The target, a GreA/GreB transcription elongation factor C-terminal domain-containing protein from Pseudomonadota: MARASRDLRYWTQRRATAQLVEPPKAPKKVAFATRVTIKRDDGRAQTFSIVGEDEADLEKGLIAYTVPIARALLGLEVGDEAEMPGGDGEVIAIEAL

The starting design, a 71-residue helical minibinder: MNAREAFRDFERVIKESAKTVDEAEYFMDLYGSQVEYLHEVTKSLKEKREAEEMYEKMVEVAERRVRELLQ

Folding the sequences together gives this model.
Amino acid sequence: MARASRDLRYWTQRRATAQLVEPPKAPKKVAFATRVTIKRDDGRAQTFSIVGEDEADLEKGLIAYTVPIARALLGLEVGDEAEMPGGDGEVIAIEAL
Amino acid sequence: MNAREAFRDFERVIKESAKTVDEAEYFMDLYGSQVEYLHEVTKSLKEKREAEEMYEKMVEVAERRVRELLQ
């Protein structure tokens, strides 16, 4: 069965659609490909999106999983305290990217 | 990205996008963490010194910006 490059893109689109049909579970833990929200001791909230090194974009809040902030956050759950540069914070939300 | 490039990007972002003290500190945390990582992973004494120098400059820029925003 011969297929054009358009058919190959069609399969890629189907895989993405299949993932979207089954709603992703809310992540329990901060991990690669999650966005975590931290509430600092002074009440401010900050978000950090944890990505691969080639995907990092600090201006947009995308940090590589290898950097110290990300390593301090990996594995934490909502309610856990994060020890971070500039002070501690509490994990208040974790979302899939 | 090397430490000098991270500092140049930080300097631009702090001027253009950090309109509150919270934003200035947020960007300092992000860019500072990147420079700390570069310091950790380089084997070159010269590059470690550069990362230390750039981190110190970033602190100075962040402190200046915070003072400006508190006026």

The site combined nonpolar target residues (F48, L58, V67 and I69) with charged ones (R40, R44, E53, E59 and R71). The binder's second helix ran across it, while its first helix met the target's E59. All structures and outcomes here came from computational prediction, and none from an assay. Each step mutated the running best, initially the starting design, and was judged against it.

The first step was E25K, in the binder's second helix, where the glutamate formed a salt bridge with the target's R44. It was predicted to diminish binding sharply, and the variant could not be placed on the target with confidence. In this setting, trading an attraction to arginine for a possible repulsion was the likely cost.

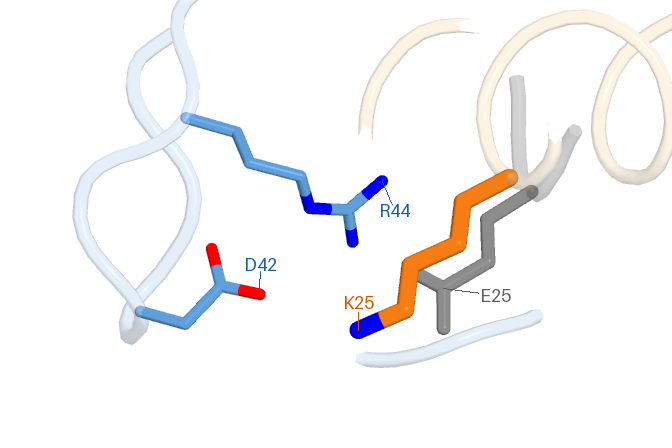
E25K beside the target's D42 and R44, with the old side chain gray, the new one orange and target residues blue. Dashes in these pictures mark polar contacts in a single prediction; the description keeps to bonds found in a majority of the models.

Further along that helix, E40W replaced a glutamate that paired with the target's R71. The mutation was computed to be strongly unfavorable, with no reliable bound structure. Tryptophan can stack against arginine, but it offers no negative charge and needs much more room, and either difference could have mattered.

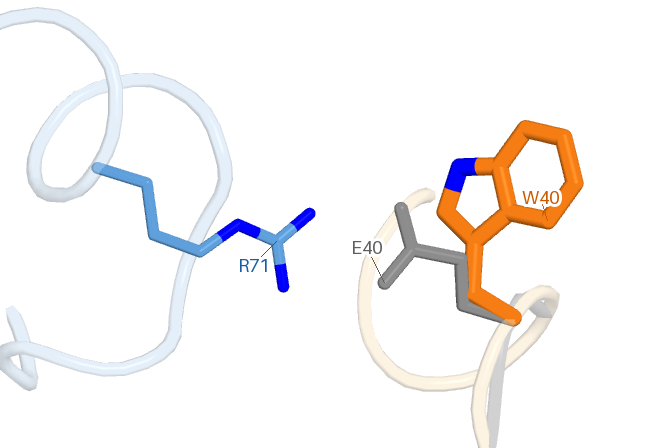
E40W with the target's R71.

Next, Y31F and Y37D changed two tyrosines of the second helix. Y31 rested on the target's L58, while Y37 hydrogen-bonded to the target's E53 and lay against T66 and V67. The pair was predicted to diminish binding and left the binder's placement uncertain. Y31F removed only a hydroxyl, whereas Y37D removed a ring and could have put a negative charge near E53. That made Y37D the likelier cause, though it was not tested alone.

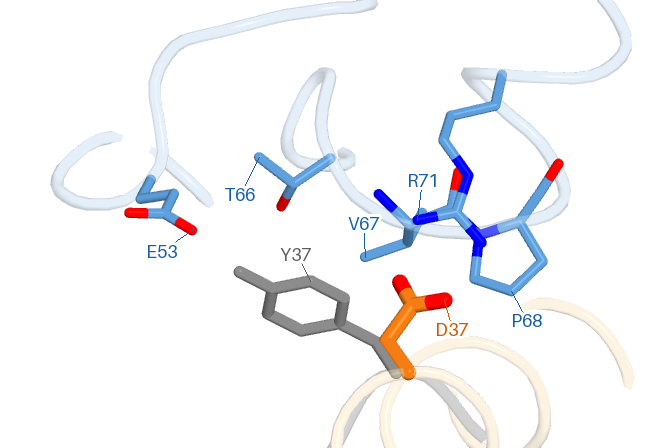
Y37D among the target's E53, T66, V67 and R71.

Y31F was then combined with D29W, altering both the ring against the target's L58 and an aspartate that formed a salt bridge with the target's R40. The result was computed to be very unfavorable, and no dependable complex emerged. Exchanging a small charged partner for a bulky indole may have disrupted the fit, but a cost from the missing tyrosine hydroxyl could not be excluded.

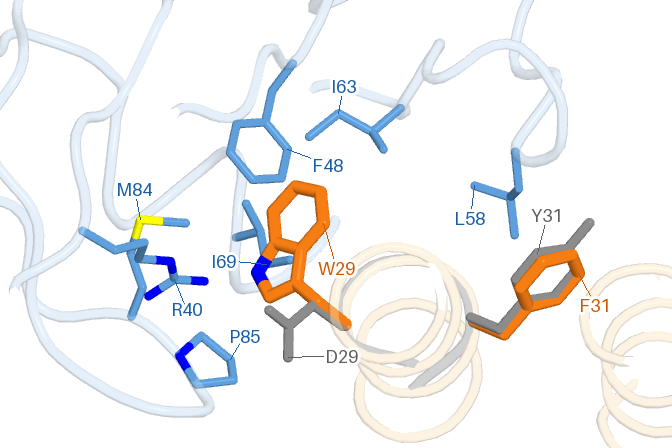
D29W and Y31F near the target's R40, F48, L58 and I69.

The following step paired Y31M with S33I. The tyrosine touched the target's L58, and the serine, also in the second helix, sat against the target's V67 and I69 and hydrogen-bonded to the I69 backbone. Together they were predicted to diminish binding greatly, leaving no trustworthy arrangement to inspect. Isoleucine might seem suited to such nonpolar neighbors, but it is larger than serine and has no hydroxyl to offer a backbone. Losing the ring at position 31 may also have contributed.

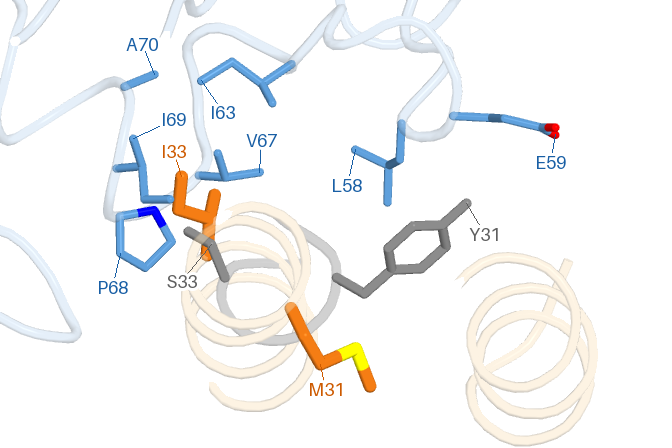
Y31M and S33I near the target's L58, V67 and I69.

L30I, in the middle of the second helix, changed a leucine that lay against the target's F48. It was predicted to boost binding and became the running best. The binder shifted on the target, and I30 reached L58 and I63 while retaining F48. Leucine and isoleucine are the same size, but isoleucine branches closer to the backbone, so the gain probably came from a shape that better fitted this nonpolar patch.

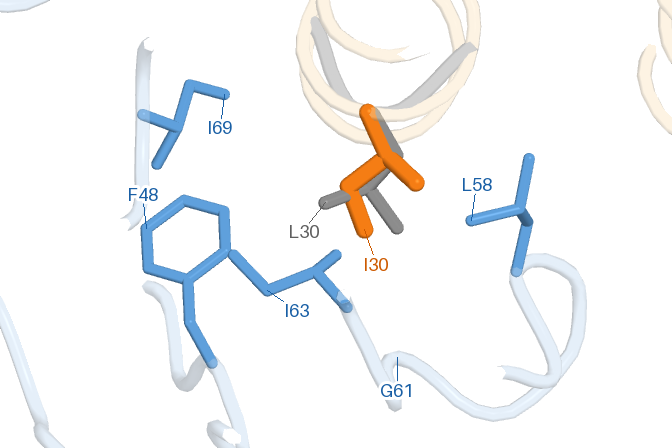
L30I with the target's F48, L58 and I63.

On that design came S17R, E25K and L45P. S17, in the first helix, only grazed the target's E59. E25 no longer had a steady target contact in the shifted complex, and L45, in the third helix, had none either. The combination was computed to be strongly favorable, and all three were carried forward. R17 lay against E59 and formed a salt bridge with it. K25 paired with the target's D42, though it also sat against the like-charged R44, and P45 made no lasting contact. Meanwhile, the binder's D22 lost its salt bridge to R44, and its D29 gained one, along with a hydrogen bond to the target's Q46.

The new charge pairs offered a plausible explanation, but no single mutation could be credited. E25K had been costly when it broke a salt bridge, and here it had none to break, which suggests that a mutation's effect depends on the surrounding design.

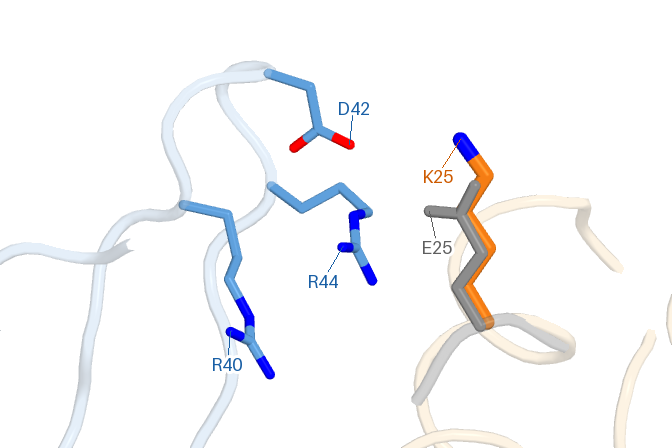
E25K with the target's R40, D42 and R44.

M1K, D22Y and E40L were tried together next. The binder's N-terminal methionine brushed the target's L58, D22 in the second helix rested against the target's R44, and E40 still paired with R71. This set was predicted to diminish binding severely, and its bound position was unresolved. Removing two acids that faced arginines seemed a likelier cause than changing the lightly engaged terminus.

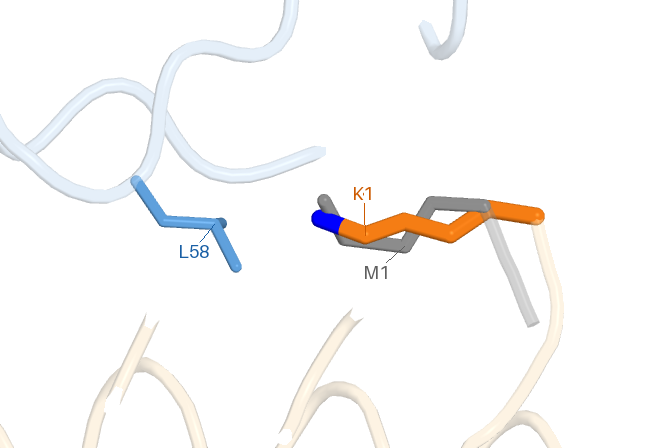
M1K beside the target's L58.

Another step joined D22Y to Y26P. Besides the aspartate against the target's R44, this replaced a tyrosine that lay on the target's Q46 and F48 and hydrogen-bonded to the backbone of T47. It was computed to be highly unfavorable, with no convincing complex. Proline lacks the amide hydrogen a helix relies on, so it may have distorted the second helix while also removing the ring. The share due to D22Y was unknown.

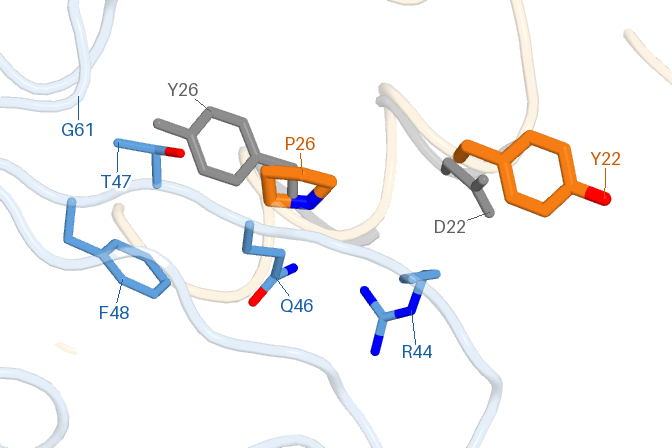
D22Y and Y26P along the target's R44, Q46, T47 and F48.

R12P, E36S and E40L then altered three charged binder residues. R12, in the first helix, formed a salt bridge with the target's E59. In the second helix, E36 touched the target's P85 and E40 paired with R71. The trio was predicted to diminish binding by a wide margin, and its docking was uncertain. Giving up salt bridges in separate parts of the site while inserting a proline into a helix could each have done harm.

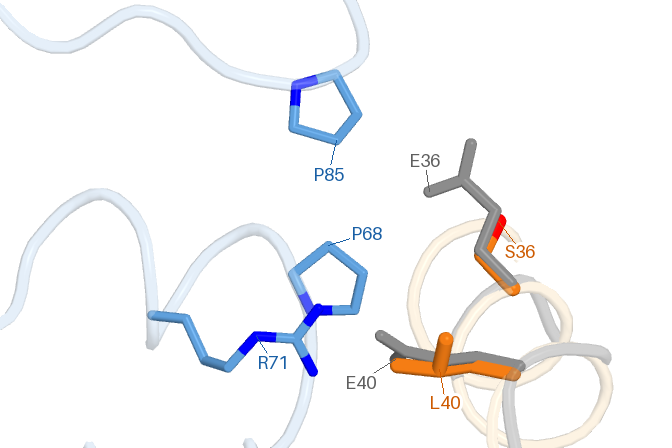
E36S and E40L near the target's P68, R71 and P85.

A6L and K46E changed residues in the binder's first and third helices, neither of which had a steady target contact. The pair was computed to be favorable, and both joined the running best. L6 made only a glancing contact with the target's L58, E46 stayed out of the interface, and the binder's K25 lost its salt bridge to the target's D42. These contacts did little to explain the gain, which may have arisen within the binder itself.

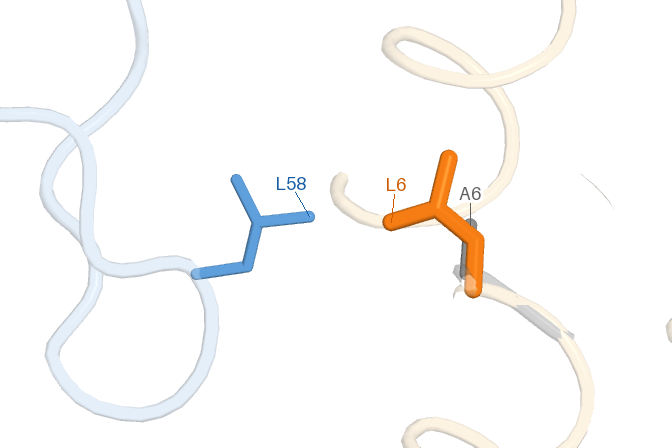
A6L beside the target's L58.

D22H was then tested alone, at the aspartate resting against the target's R44. It was predicted to diminish binding and was not kept. H22 still touched R44, and the binder's K25 was no longer close to that arginine's charge, which might have been expected to help. Possibly a negative charge near R44 was useful even without a salt bridge, or the small aspartate simply suited the start of the helix better than a ring did.

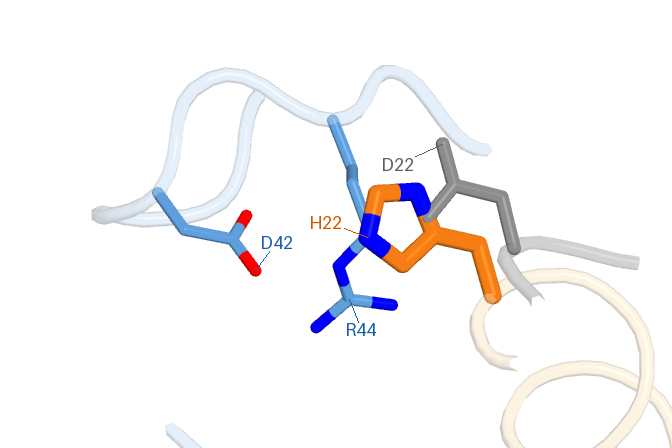
D22H with the target's D42 and R44.

The next step combined I30R and S33P. The isoleucine nestled among the target's F48, L58 and I63, and the serine contacted the target's V67 and I69, including the I69 backbone. The change was computed to be very unfavorable, and no credible bound structure was found. A charge in a nonpolar patch and a proline in mid-helix were both plausible causes, and this step could not separate them.

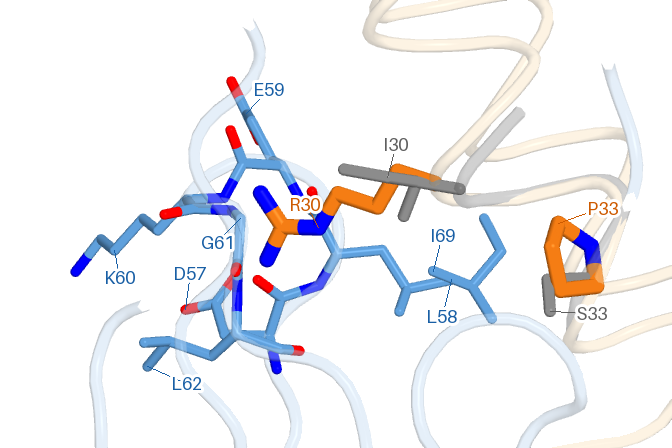
I30R and S33P near the target's L58, E59, G61 and I69.

D22L, D29I and Y31N followed. D22 touched the target's R44, D29 formed salt bridges with the target's R40 and R44 and a hydrogen bond with Q46, and Y31 covered L58. They were predicted to diminish binding heavily, with the binder's position left in doubt. The likely problem was a mismatch of chemistry, with nonpolar side chains offered to arginines and a small polar one to leucine.

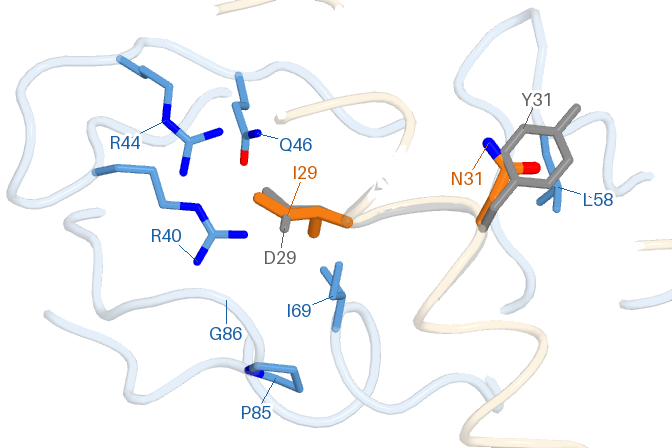
D29I and Y31N near the target's R40, R44, Q46 and L58.

Y26F was then paired with D29I. The tyrosine lay on the target's Q46 and F48 and bonded to the T47 backbone, while the aspartate engaged R40, R44 and Q46. This was computed to be strongly unfavorable. F26 touched the target's F48 and G61, and I29 settled against F48, I69 and P85, but the polar bonds at both positions were gone. Apparently the new nonpolar contacts did not make up for them, though the loss could not be assigned to either mutation.

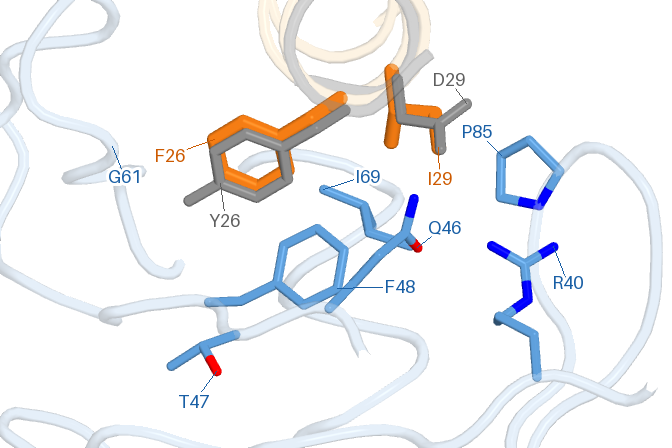
Y26F and D29I with the target's R40, Q46, T47, F48 and I69.

D29K, E36K and Y37L were introduced along the second helix. D29 held the target's R40, R44 and Q46, E36 lightly touched the target's P68 and P85, and Y37 bonded to E53 while lying on T66 and V67. The set was predicted to diminish binding markedly and gave no reliable placement. Lysine at position 29 would probably repel the arginines, and leucine at 37 could not supply the hydrogen bond to E53.

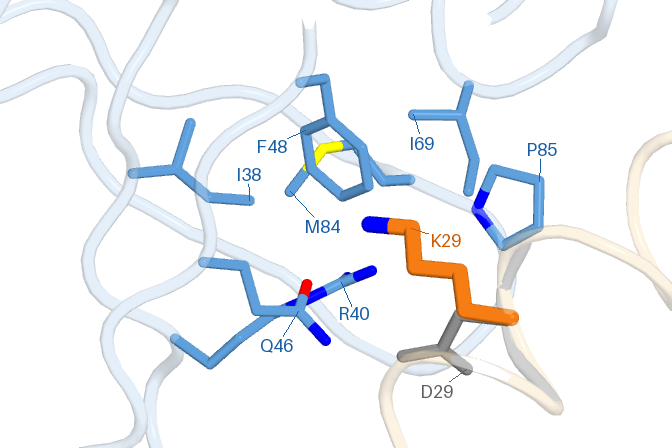
D29K near the target's R40, Q46 and F48.

Then came R12A, I30M and E40D, at the binder residues that paired with the target's E59, filled the patch of F48, L58 and I63, and paired with R71, respectively. The combination was computed to be highly unfavorable, with no well-defined complex. Alanine could not form a salt bridge, methionine lacked isoleucine's branched shape, and aspartate kept the charge but shortened its reach. Any of these might have been responsible.

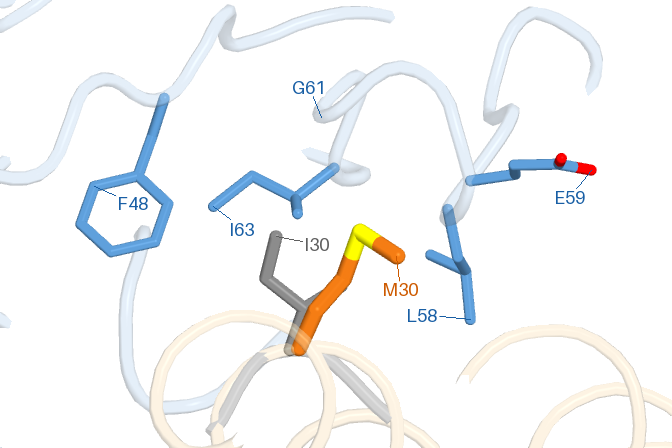
I30M among the target's F48, L58 and I63.

The best design overall carried A6L, S17R, E25K, L30I, L45P and K46E. It had a confidently modelled interface and was predicted to bind far better than the starting design.

Its sequence: MNARELFRDFERVIKERAKTVDEAKYFMDIYGSQVEYLHEVTKSPEEKREAEEMYEKMVEVAERRVRELLQ

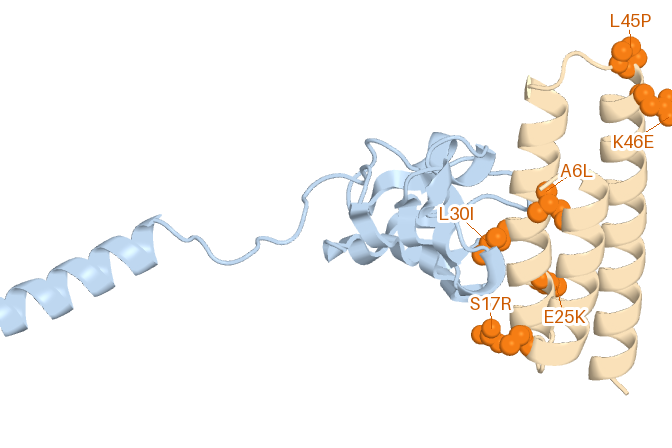
The whole final complex, with the target pale blue, the binder pale orange and side chains that differ from the start as orange spheres.

For this target, the predictions favored a helix with a well-fitted nonpolar center and specific polar partners around it. Single mutations supported isoleucine over leucine at binder position 30, against the target's F48, L58 and I63, glutamate over tryptophan at 40, opposite R71, and aspartate over histidine at 22, beside R44.

The remaining preferences rested on grouped mutations and were less certain. The predictions favored aspartate at binder position 29 for the target's R40, R44 and Q46, and arginines at 12 and 17 for E59. They also favored side chains that both fit closely and hydrogen-bond: tyrosine at 26 for F48 and the T47 backbone, serine at 33 for the I69 backbone, and tyrosine at 37 for V67 and E53, with another tyrosine at 31 covering L58. The preferred charge at 25 appeared to depend on context. Designs fared worse in prediction when they traded these polar partners for nonpolar bulk, put a charge in the nonpolar center, or placed proline at contact positions in the first two helices.